# Replacements in an antibody against ribosomal protein uL23

The target is large ribosomal subunit protein uL23: MSVKEVIYAPVATEKTMLMTESENKIVFMVHRKATRSDIKKEVEDLYKVKVQSIRVMTTKNGKKAIVKLKEEFSADDLAGRIGLF

The starting antibody Fv, its heavy (HC) and light (LC) chains each numbered sequentially: VH: DVQLQESGPSLVKPSQTLSLTCSVTGDSIKGRLWSWIRKFPGNRLEYMGYVFSIDLSEYNPSLKSRISITRDTSKNQYYLDLNSVTTEDTATYYCANFIFEYWGQGTLVTVSA VL: DIVLTQSPATLSVTPGNSVSLSCRASQSVSTYLHWYQQKSHESPRLLIKYATTLESGIPSRFSGSGSGTDFTLSINSVETEDFGMYFCQQSRSYPVTFGGGTKLEIK

Co-folded model of the target and the binder:
């Protein structure tokens, strides 16, 4: 199956805001068939950042990806560019 | 260097649908929240809503089910549809990113019989 | 919805003098408060983001202060190009809302 659009939505909760501020992480809802590699490529291409690691989890609302950026990139800055905070 | 430009009709009759286009140049619209904002006569600004993706748009509750904001990434455009307009919808309409660093020039839409 | 009340509605000032514009929120918005300038027939222009951060390209005579519910935009030594409307806007709670504006006019 073609994964045409990997990232569906940013996740903005108090918990994810803390992750952005303290852990350099940003959280997305992603396509249920998206692999970590798909997510890394989409994030890096779309936002011109480098990803350190990705954790995925299935929730009742869909698949989430917790994306940690490499230290030279700021998740707070990325959140602002997206319009999240 | 991101630029936004509104386009669409300047006159719409009551009960019709107001449809506007925002053309974005200088960056892809993918991965950001893109908004519509309007300014009424008397200088009151109202946030109308945003689109992020096919699966995420949010609208000001004051506009309820009358509003739809959509996008077309192949054209790098996003759109406003406001249904069942009245003269109270007369305003200058702006497209903008979310937290409103970049704004279009604005387009005055008059709703008149 | 969070209501932002701006005061005064109109502020008359002689160029060269300094002014302060008030924005009060009906509940805490933390630091998620932003300030815009809008001149006649122009689009709004972002001046201050997150209560205190000056937007790139904005003259340093503009500054912002406050947190929670009470916010101030200050213009040190007003210039003739500064006359126009000023709006505050909160992004802490959806839907985002704008204040009613302060008109800065020449005395």
């Amino acid at each position: 199956m073609s994964v045409k659009e990997v990232i569906y939505a940013p996740v903005a909760t108090e918990k994810t805001m803390l992750m952005t501020e303290s852990e350099n992480k940003i959280v997305f809802m992603v396509h249920r068939k998206a692999t970590r590699s798909d997510i890394k490529k989409e994030v890096e291409d779309l936002y011109k950042v480098k990803v350190q690691s990705i954790r995925v989890m299935t929730t009742k609302n869909g698949k989430k990806a917790i994306v940690k950026l490499k230290e030279e990139f700021s998740a707070d800055d990325l959140a602002g560019r997206i319009g999240l905070f | 260097d991101v630029q936004l430009q509104e386009s669409g009709p300047s006159l719409v009759k009551p009960s019709q649908t107001l449809s506007l286009t925002c053309s974005v140049t200088g960056d892809s619209i993918k991965g950001r929240l893109w908004s519509w904002i309007r300014k009424f006569p008397g200088n009151r600004l109202e946030y109308m809503g945003y689109v992020f993706s096919i699966d995420l748009s949010e609208y000001n509750p004051s506009l309820k089910s009358r509003i739809s904001i959509t996008r077309d990434t192949s054209k790098n455009q996003y759109y406003l549809d406001l249904n069942s307009v009245t003269t109270e919808d007369t305003a200058t309409y702006y497209c903008a990113n979310f937290i409103f660093e970049y704004w279009g020039q604005g387009t005055l839409v008059t709703v008149s019989a | 919805d969070i209501v932002l009340t701006q005061s005064p509605a109109t502020l008359s000032v002689t160029p060269g003098n300094s002014v302060s514009l008030s924005c009060r929120a009906s509940q805490s918005v933390s630091t998620y408060l932003h300030w815009y300038q809008q001149k006649s027939h122009e689009s709004p222009r972002l001046l201050i983001k997150y209560a205190t951060t000056l937007e790139s390209g904005i003259p340093s005579r503009f500054s912002g202060s406050g947190s929670g519910t009470d916010f101030t935009l200050s213009i040190n030594s007003v210039e003739t190009e500064d006359f126009g409307m000023y709006f505050c806007q909160q992004s802490r709670s959806y839907p985002v809302t704008f204040g009613g504006g302060t008109k800065l006019e020449i005395k």

All structures and binding effects here are model predictions, not experimental findings.

## HC R32L/D55G/F98I and LC Y32D

HC Arg32 grazes target Arg81 and Ile82, HC Asp55 grazes target Tyr8, HC Phe98 rests on target Gly83, and LC Tyr32 lies against target Met17 and Phe85. What follows from replacing all four?

Predicted affinity decreases. No reliable pose emerges, so the cause is uncertain, though aspartate seems a poor partner for methionine and phenylalanine.

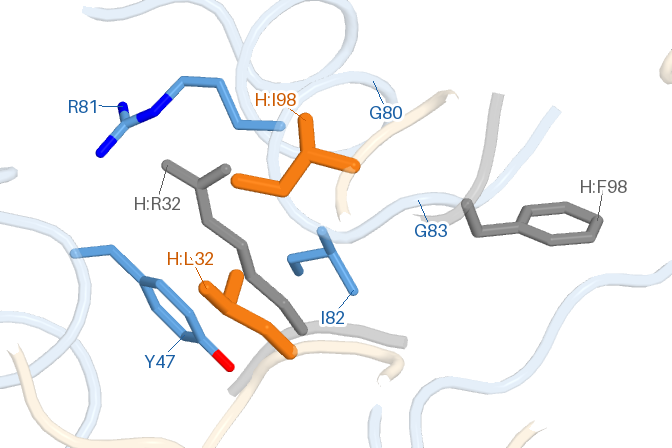
HC R32L/F98I near target Arg81, Ile82 and Gly83, with old side chains gray, new ones orange and target residues blue. Dashes in these pictures mark polar contacts in a single prediction; the text counts only contacts that most of the models share.

## HC R32L/I99P

HC Arg32 brushes target Arg81 and Ile82, and HC Ile99 brushes target Gly83. Can leucine and proline take over such light contacts?

The calculation disfavors the pair and cannot place the antibody with confidence. Proline restricts the backbone and removes its NH, which might disturb CDR-H3, but either replacement could be responsible.

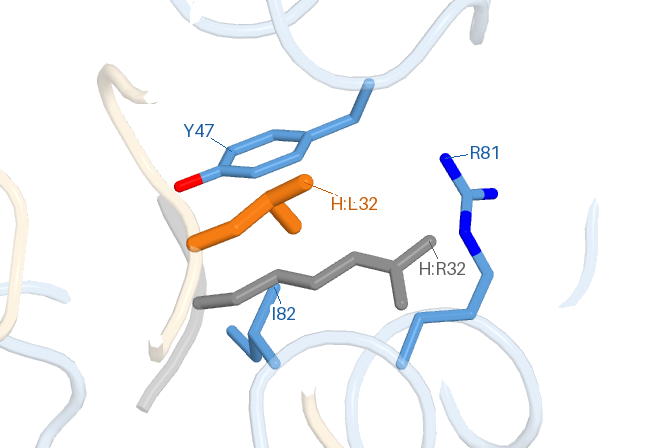
HC R32L near target Tyr47, Arg81 and Ile82.

## HC K30L/F52L

HC Lys30 just reaches target Glu42 and Leu46, while HC Phe52 covers target Ile7, Tyr8, Ala9 and Pro10. How does leucine serve at both sites?

The modelled interface deteriorates sharply, leaving no dependable pose. Losing a positive charge near glutamate may contribute, as may losing a broad ring over the target's strand.

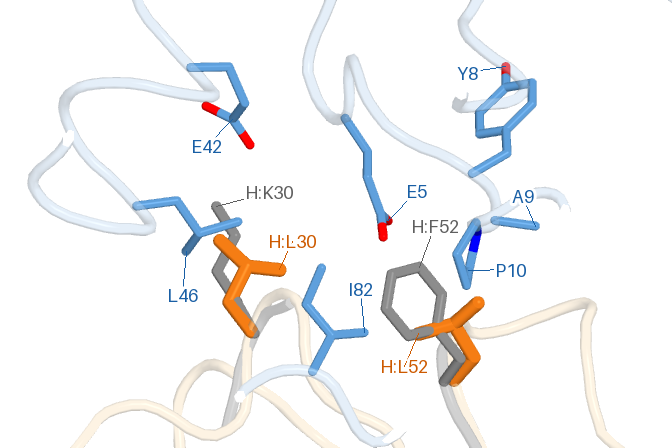
HC K30L/F52L, overlaid on the earlier pose, near target Tyr8, Pro10, Glu42 and Leu46.

## HC R32T/F52L/S53N/F98W

Besides HC Arg32, Phe52 and Phe98, this candidate replaces HC Ser53, which packs against target Tyr8 and hydrogen-bonds to its backbone. What does the combination do?

It is expected to reduce affinity. With the pose uncertain, we can only suspect the altered CDR-H2 contacts or tryptophan's bulk beside target Gly83.

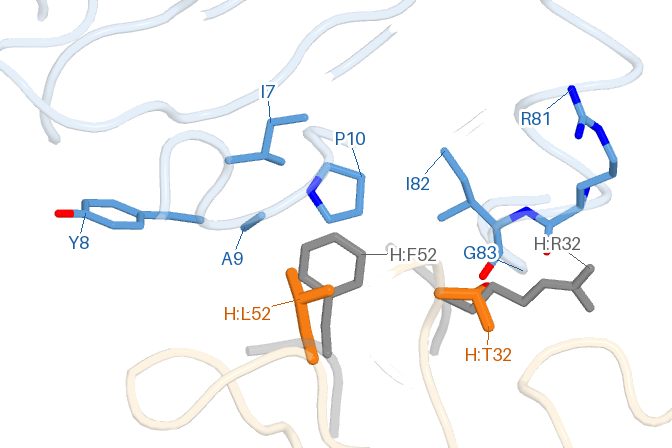
HC R32T/F52L, overlaid on the earlier pose, near target Tyr8, Pro10, Arg81 and Ile82.

## HC L33F and LC Y32F

HC Leu33 nestles against target Ile82 and Gly83, sharing a backbone hydrogen bond with the former. LC Tyr32 contacts target Met17 and Phe85. Does phenylalanine suit these positions?

The pair is expected to hurt considerably, and the pose is unresolved. One possibility is that a ring at HC 33 fits poorly where the two backbones meet.

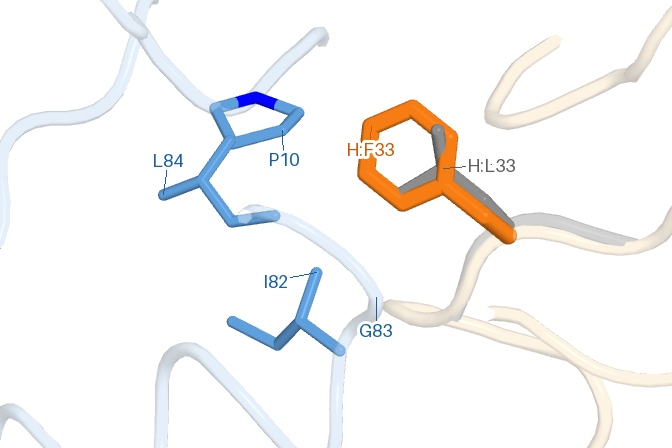
HC L33F, overlaid on the earlier pose, near target Pro10, Ile82, Gly83 and Leu84.

## HC L33F and LC Y32L/Y50F/R92L

Alongside HC Leu33 and LC Tyr32, this candidate changes LC Tyr50, which skims target Phe85, and LC Arg92, which has no stable partner. What does a greasier light chain bring?

Predicted affinity falls, without a trustworthy pose. HC L33F is again a suspect, though it is not isolated.

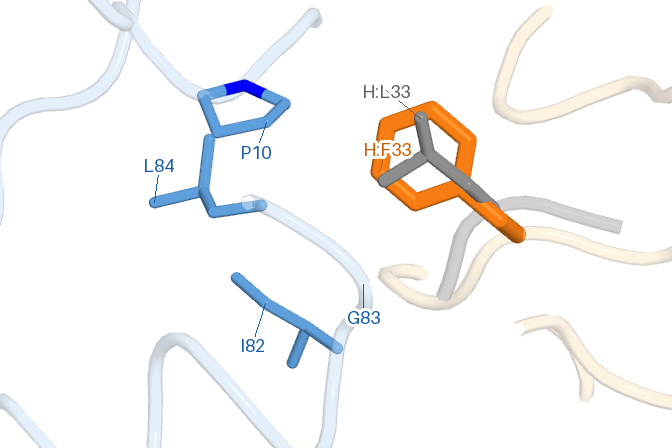
HC L33F near target Pro10, Ile82, Gly83 and Leu84.

## HC F52I and LC Y32M

HC Phe52 spans target Ile7 through Pro10, and LC Tyr32 meets target Met17 and Phe85. Can nonaromatic side chains stand in?

The calculation strongly disfavors them and settles on no pose. Isoleucine, like leucine, may cover the target's strand less fully than a flat ring.

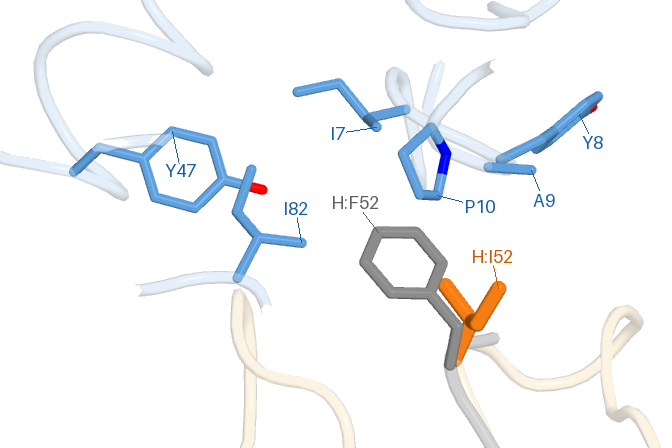
HC F52I, overlaid on the earlier pose, near target Ile7, Tyr8, Ala9 and Pro10.

## HC R32S and LC Y32F

Suppose we shorten HC Arg32, at the edge of target Arg81 and Ile82, and remove the hydroxyl from LC Tyr32, beside target Met17 and Phe85. How much changes?

Predicted affinity drops steeply, and the pose is unreliable. Every candidate lacking HC Arg32 has fared worse, hinting at a role its faint contacts do not explain.

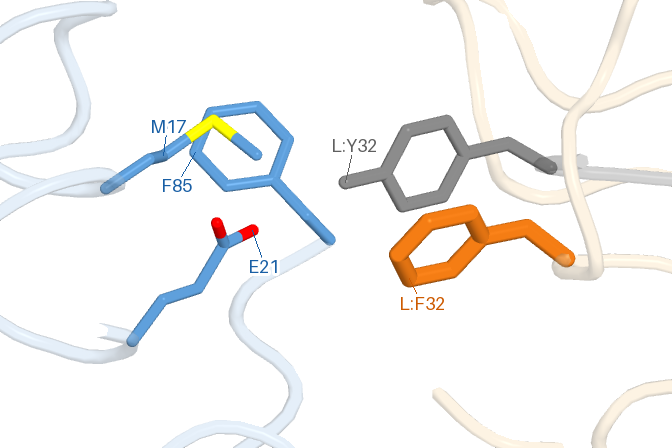
LC Y32F near target Met17, Glu21 and Phe85.

## HC K30I/G31Y/L56F and LC Y50V

HC Lys30 grazes target Glu42 and Leu46, the HC Gly31 backbone hydrogen-bonds to target Tyr47, HC Leu56 rests on target Ala9, and LC Tyr50 skims target Phe85. Where do these four replacements lead?

The modelled interface deteriorates greatly, with no credible pose. Tyrosine may not fit glycine's place, and the charge near target Glu42 is gone again.

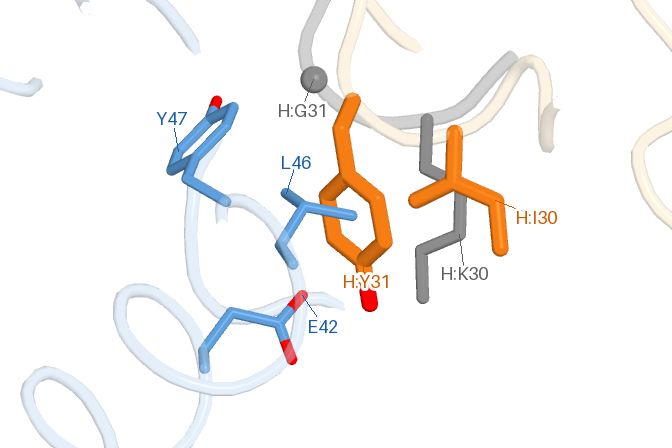
HC K30I/G31Y, overlaid on the earlier pose, near target Glu42, Leu46 and Tyr47.

## HC K30R/L56F

HC Lys30 only just meets target Glu42 and Leu46, and HC Leu56 contacts target Ala9. What happens with larger residues of similar character?

Predicted affinity increases, and this candidate becomes the working design. HC Arg30 forms salt bridges with target Glu5 and Glu42 and leans on target Leu46, while HC Phe56 reaches target Pro10 as well as Ala9. Arginine's broad charged tip plausibly suits the two acids, though the replacements share the credit.

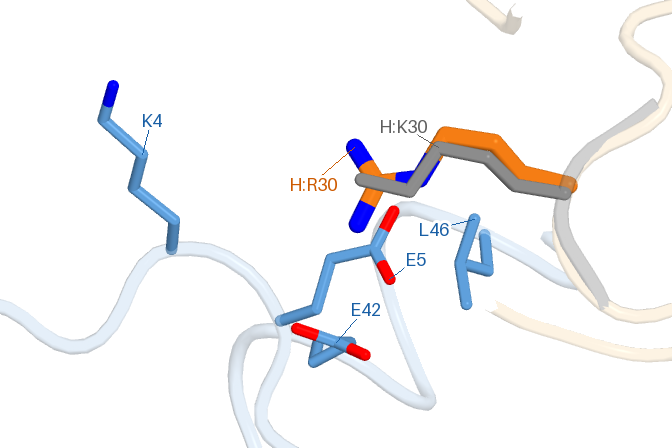
HC K30R near target Glu5, Glu42 and Leu46.

## HC L33I/F98G

In the working design, HC Leu33 and Phe98 both press on target Gly83, and the former keeps its backbone bond to target Ile82. What if one changes shape and the other loses its side chain?

The modelled interface improves greatly, and both replacements are kept. HC Ile33 retains the bond and adds target Leu84, while HC Gly98 hardly contacts the target. HC Arg32 now packs against target Ile82, despite nearing the like charge of target Arg81. Removing the ring may let the target's tail settle, consistent with the poorer candidates carrying isoleucine or tryptophan at HC 98.

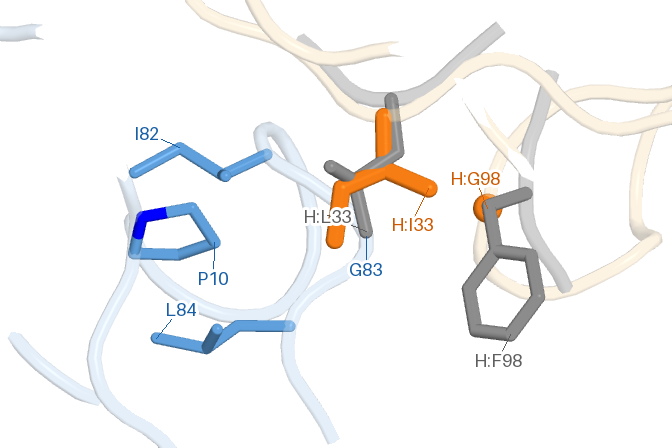
HC L33I/F98G near target Ile82, Gly83 and Leu84.

## HC Y50W/S53A

HC Tyr50 brushes target Pro10, and HC Ser53 packs on target Tyr8 and bonds to its backbone. How do a larger ring and a missing hydroxyl play out?

They are expected to reduce affinity, so the working design stands. HC Trp50 finds no steady partner, HC Ala53 merely grazes target Glu5 and Tyr8, and HC Arg32 leaves target Arg81 and Ile82. The lost hydrogen bond is a likely cost.

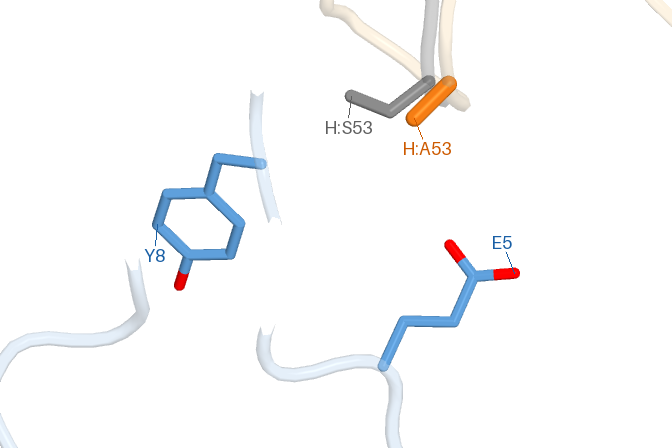
HC S53A near target Glu5 and Tyr8.

## HC I54P/I99N/F100L and LC Y32F

HC Ile54 grazes target Glu5, HC Ile99 rests on target Gly83, and HC Phe100 has no stable partner. LC Tyr32 now contacts target Met17 and hydrogen-bonds to target Glu21. What do we expect from changing them together?

The calculation favors this candidate, and all four replacements join the working design. HC Asn99 hydrogen-bonds to the target's backbone at Gly80 and, through its own backbone, at Gly83. It also packs against target Phe85, as do HC Leu100, LC His34 and LC Ser91.

This hold on the tail probably outweighs two losses: the bond to target Glu21, and HC Ile33's contact with target Gly83. LC Phe32 keeps target Met17, and HC Pro54 remains peripheral. Since LC Y32F also appeared in poorer candidates, its own effect is unclear.

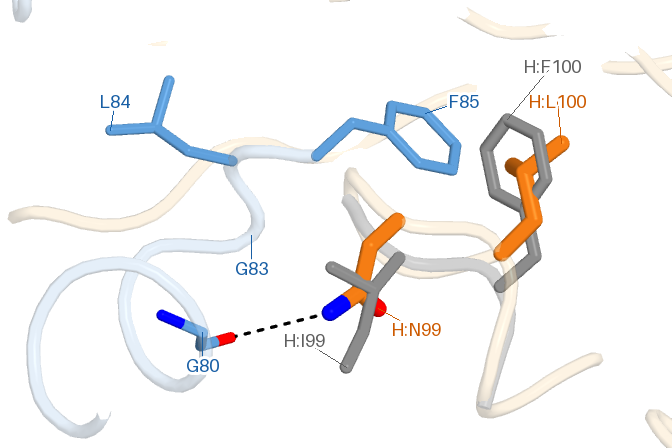
HC I99N/F100L near target Gly80, Gly83 and Phe85.

## HC D55R and LC T53K

Neither HC Asp55 nor LC Thr53 steadily contacts the target. Does positive charge here matter?

Predicted affinity is essentially unchanged, and the working design stays. Neither new side chain finds a lasting partner, which probably explains the indifference.

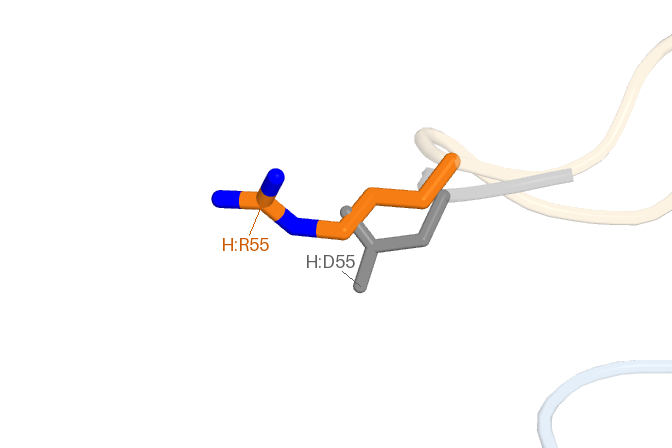
HC D55R, with no target residue close enough to draw.

## HC I33Y and LC H34V

HC Ile33 packs against target Pro10, Ile82 and Leu84, and LC His34 against target Phe85. What comes of enlarging one and shrinking the other?

The pair is expected to hurt badly and is dropped. HC Tyr33 keeps the old contacts and adds target Gly83, but LC Val34 and HC Leu100 lose target Phe85, and HC Asn99 loses its bond to target Gly83. Either replacement may unseat the tail.

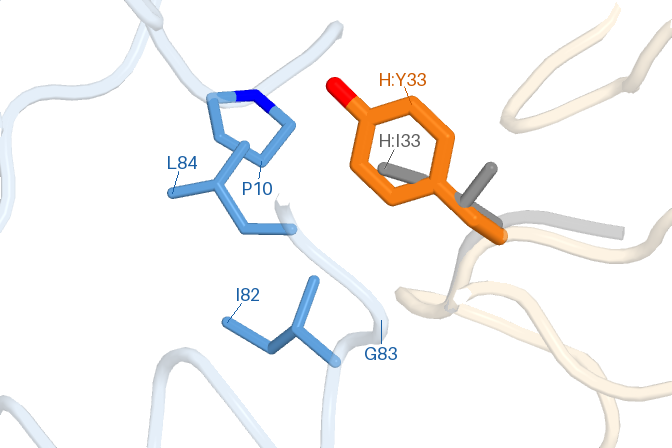
HC I33Y near target Pro10, Ile82, Gly83 and Leu84.

## What does uL23 want from a binder?

The best design carries HC K30R/L33I/I54P/L56F/F98G/I99N/F100L and LC Y32F, with a confidently modelled interface and much higher predicted affinity than the start: VH: DVQLQESGPSLVKPSQTLSLTCSVTGDSIRGRIWSWIRKFPGNRLEYMGYVFSPDFSEYNPSLKSRISITRDTSKNQYYLDLNSVTTEDTATYYCANGNLEYWGQGTLVTVSA VL: DIVLTQSPATLSVTPGNSVSLSCRASQSVSTFLHWYQQKSHESPRLLIKYATTLESGIPSRFSGSGSGTDFTLSINSVETEDFGMYFCQQSRSYPVTFGGGTKLEIK

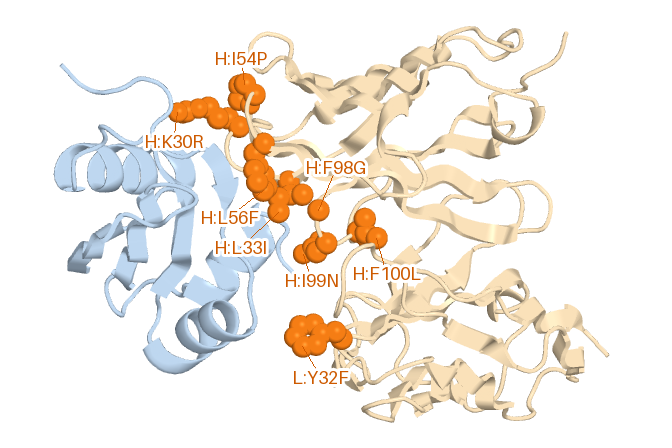
The final complex, with the target pale blue, the binder pale orange and the changed side chains as orange spheres.

The predictions favor a close grip on the target's tail, Gly80 to Phe85. That means aliphatic isoleucine at HC 33, glycine at HC 98 and hydrogen-bonding asparagine at HC 99, with HC Leu100 and LC His34, Tyr50, Gln89 and Ser91 around target Phe85.

Along target Ile7 to Pro10, they favor rings at HC 52 and 56 and the small hydroxyl of HC Ser53. Arginines at HC 30, HC 71 and LC 92 pair with target Glu5, Glu42 and Glu14. HC Gly31 bonds to target Tyr47, and LC Phe32 covers target Met17.

The calculations argue against rings at HC 33, aliphatic residues at HC 30 or 52, and replacing HC Arg32, while charge added away from the target brings no predicted gain. Because every candidate combines replacements, each preference remains an inference.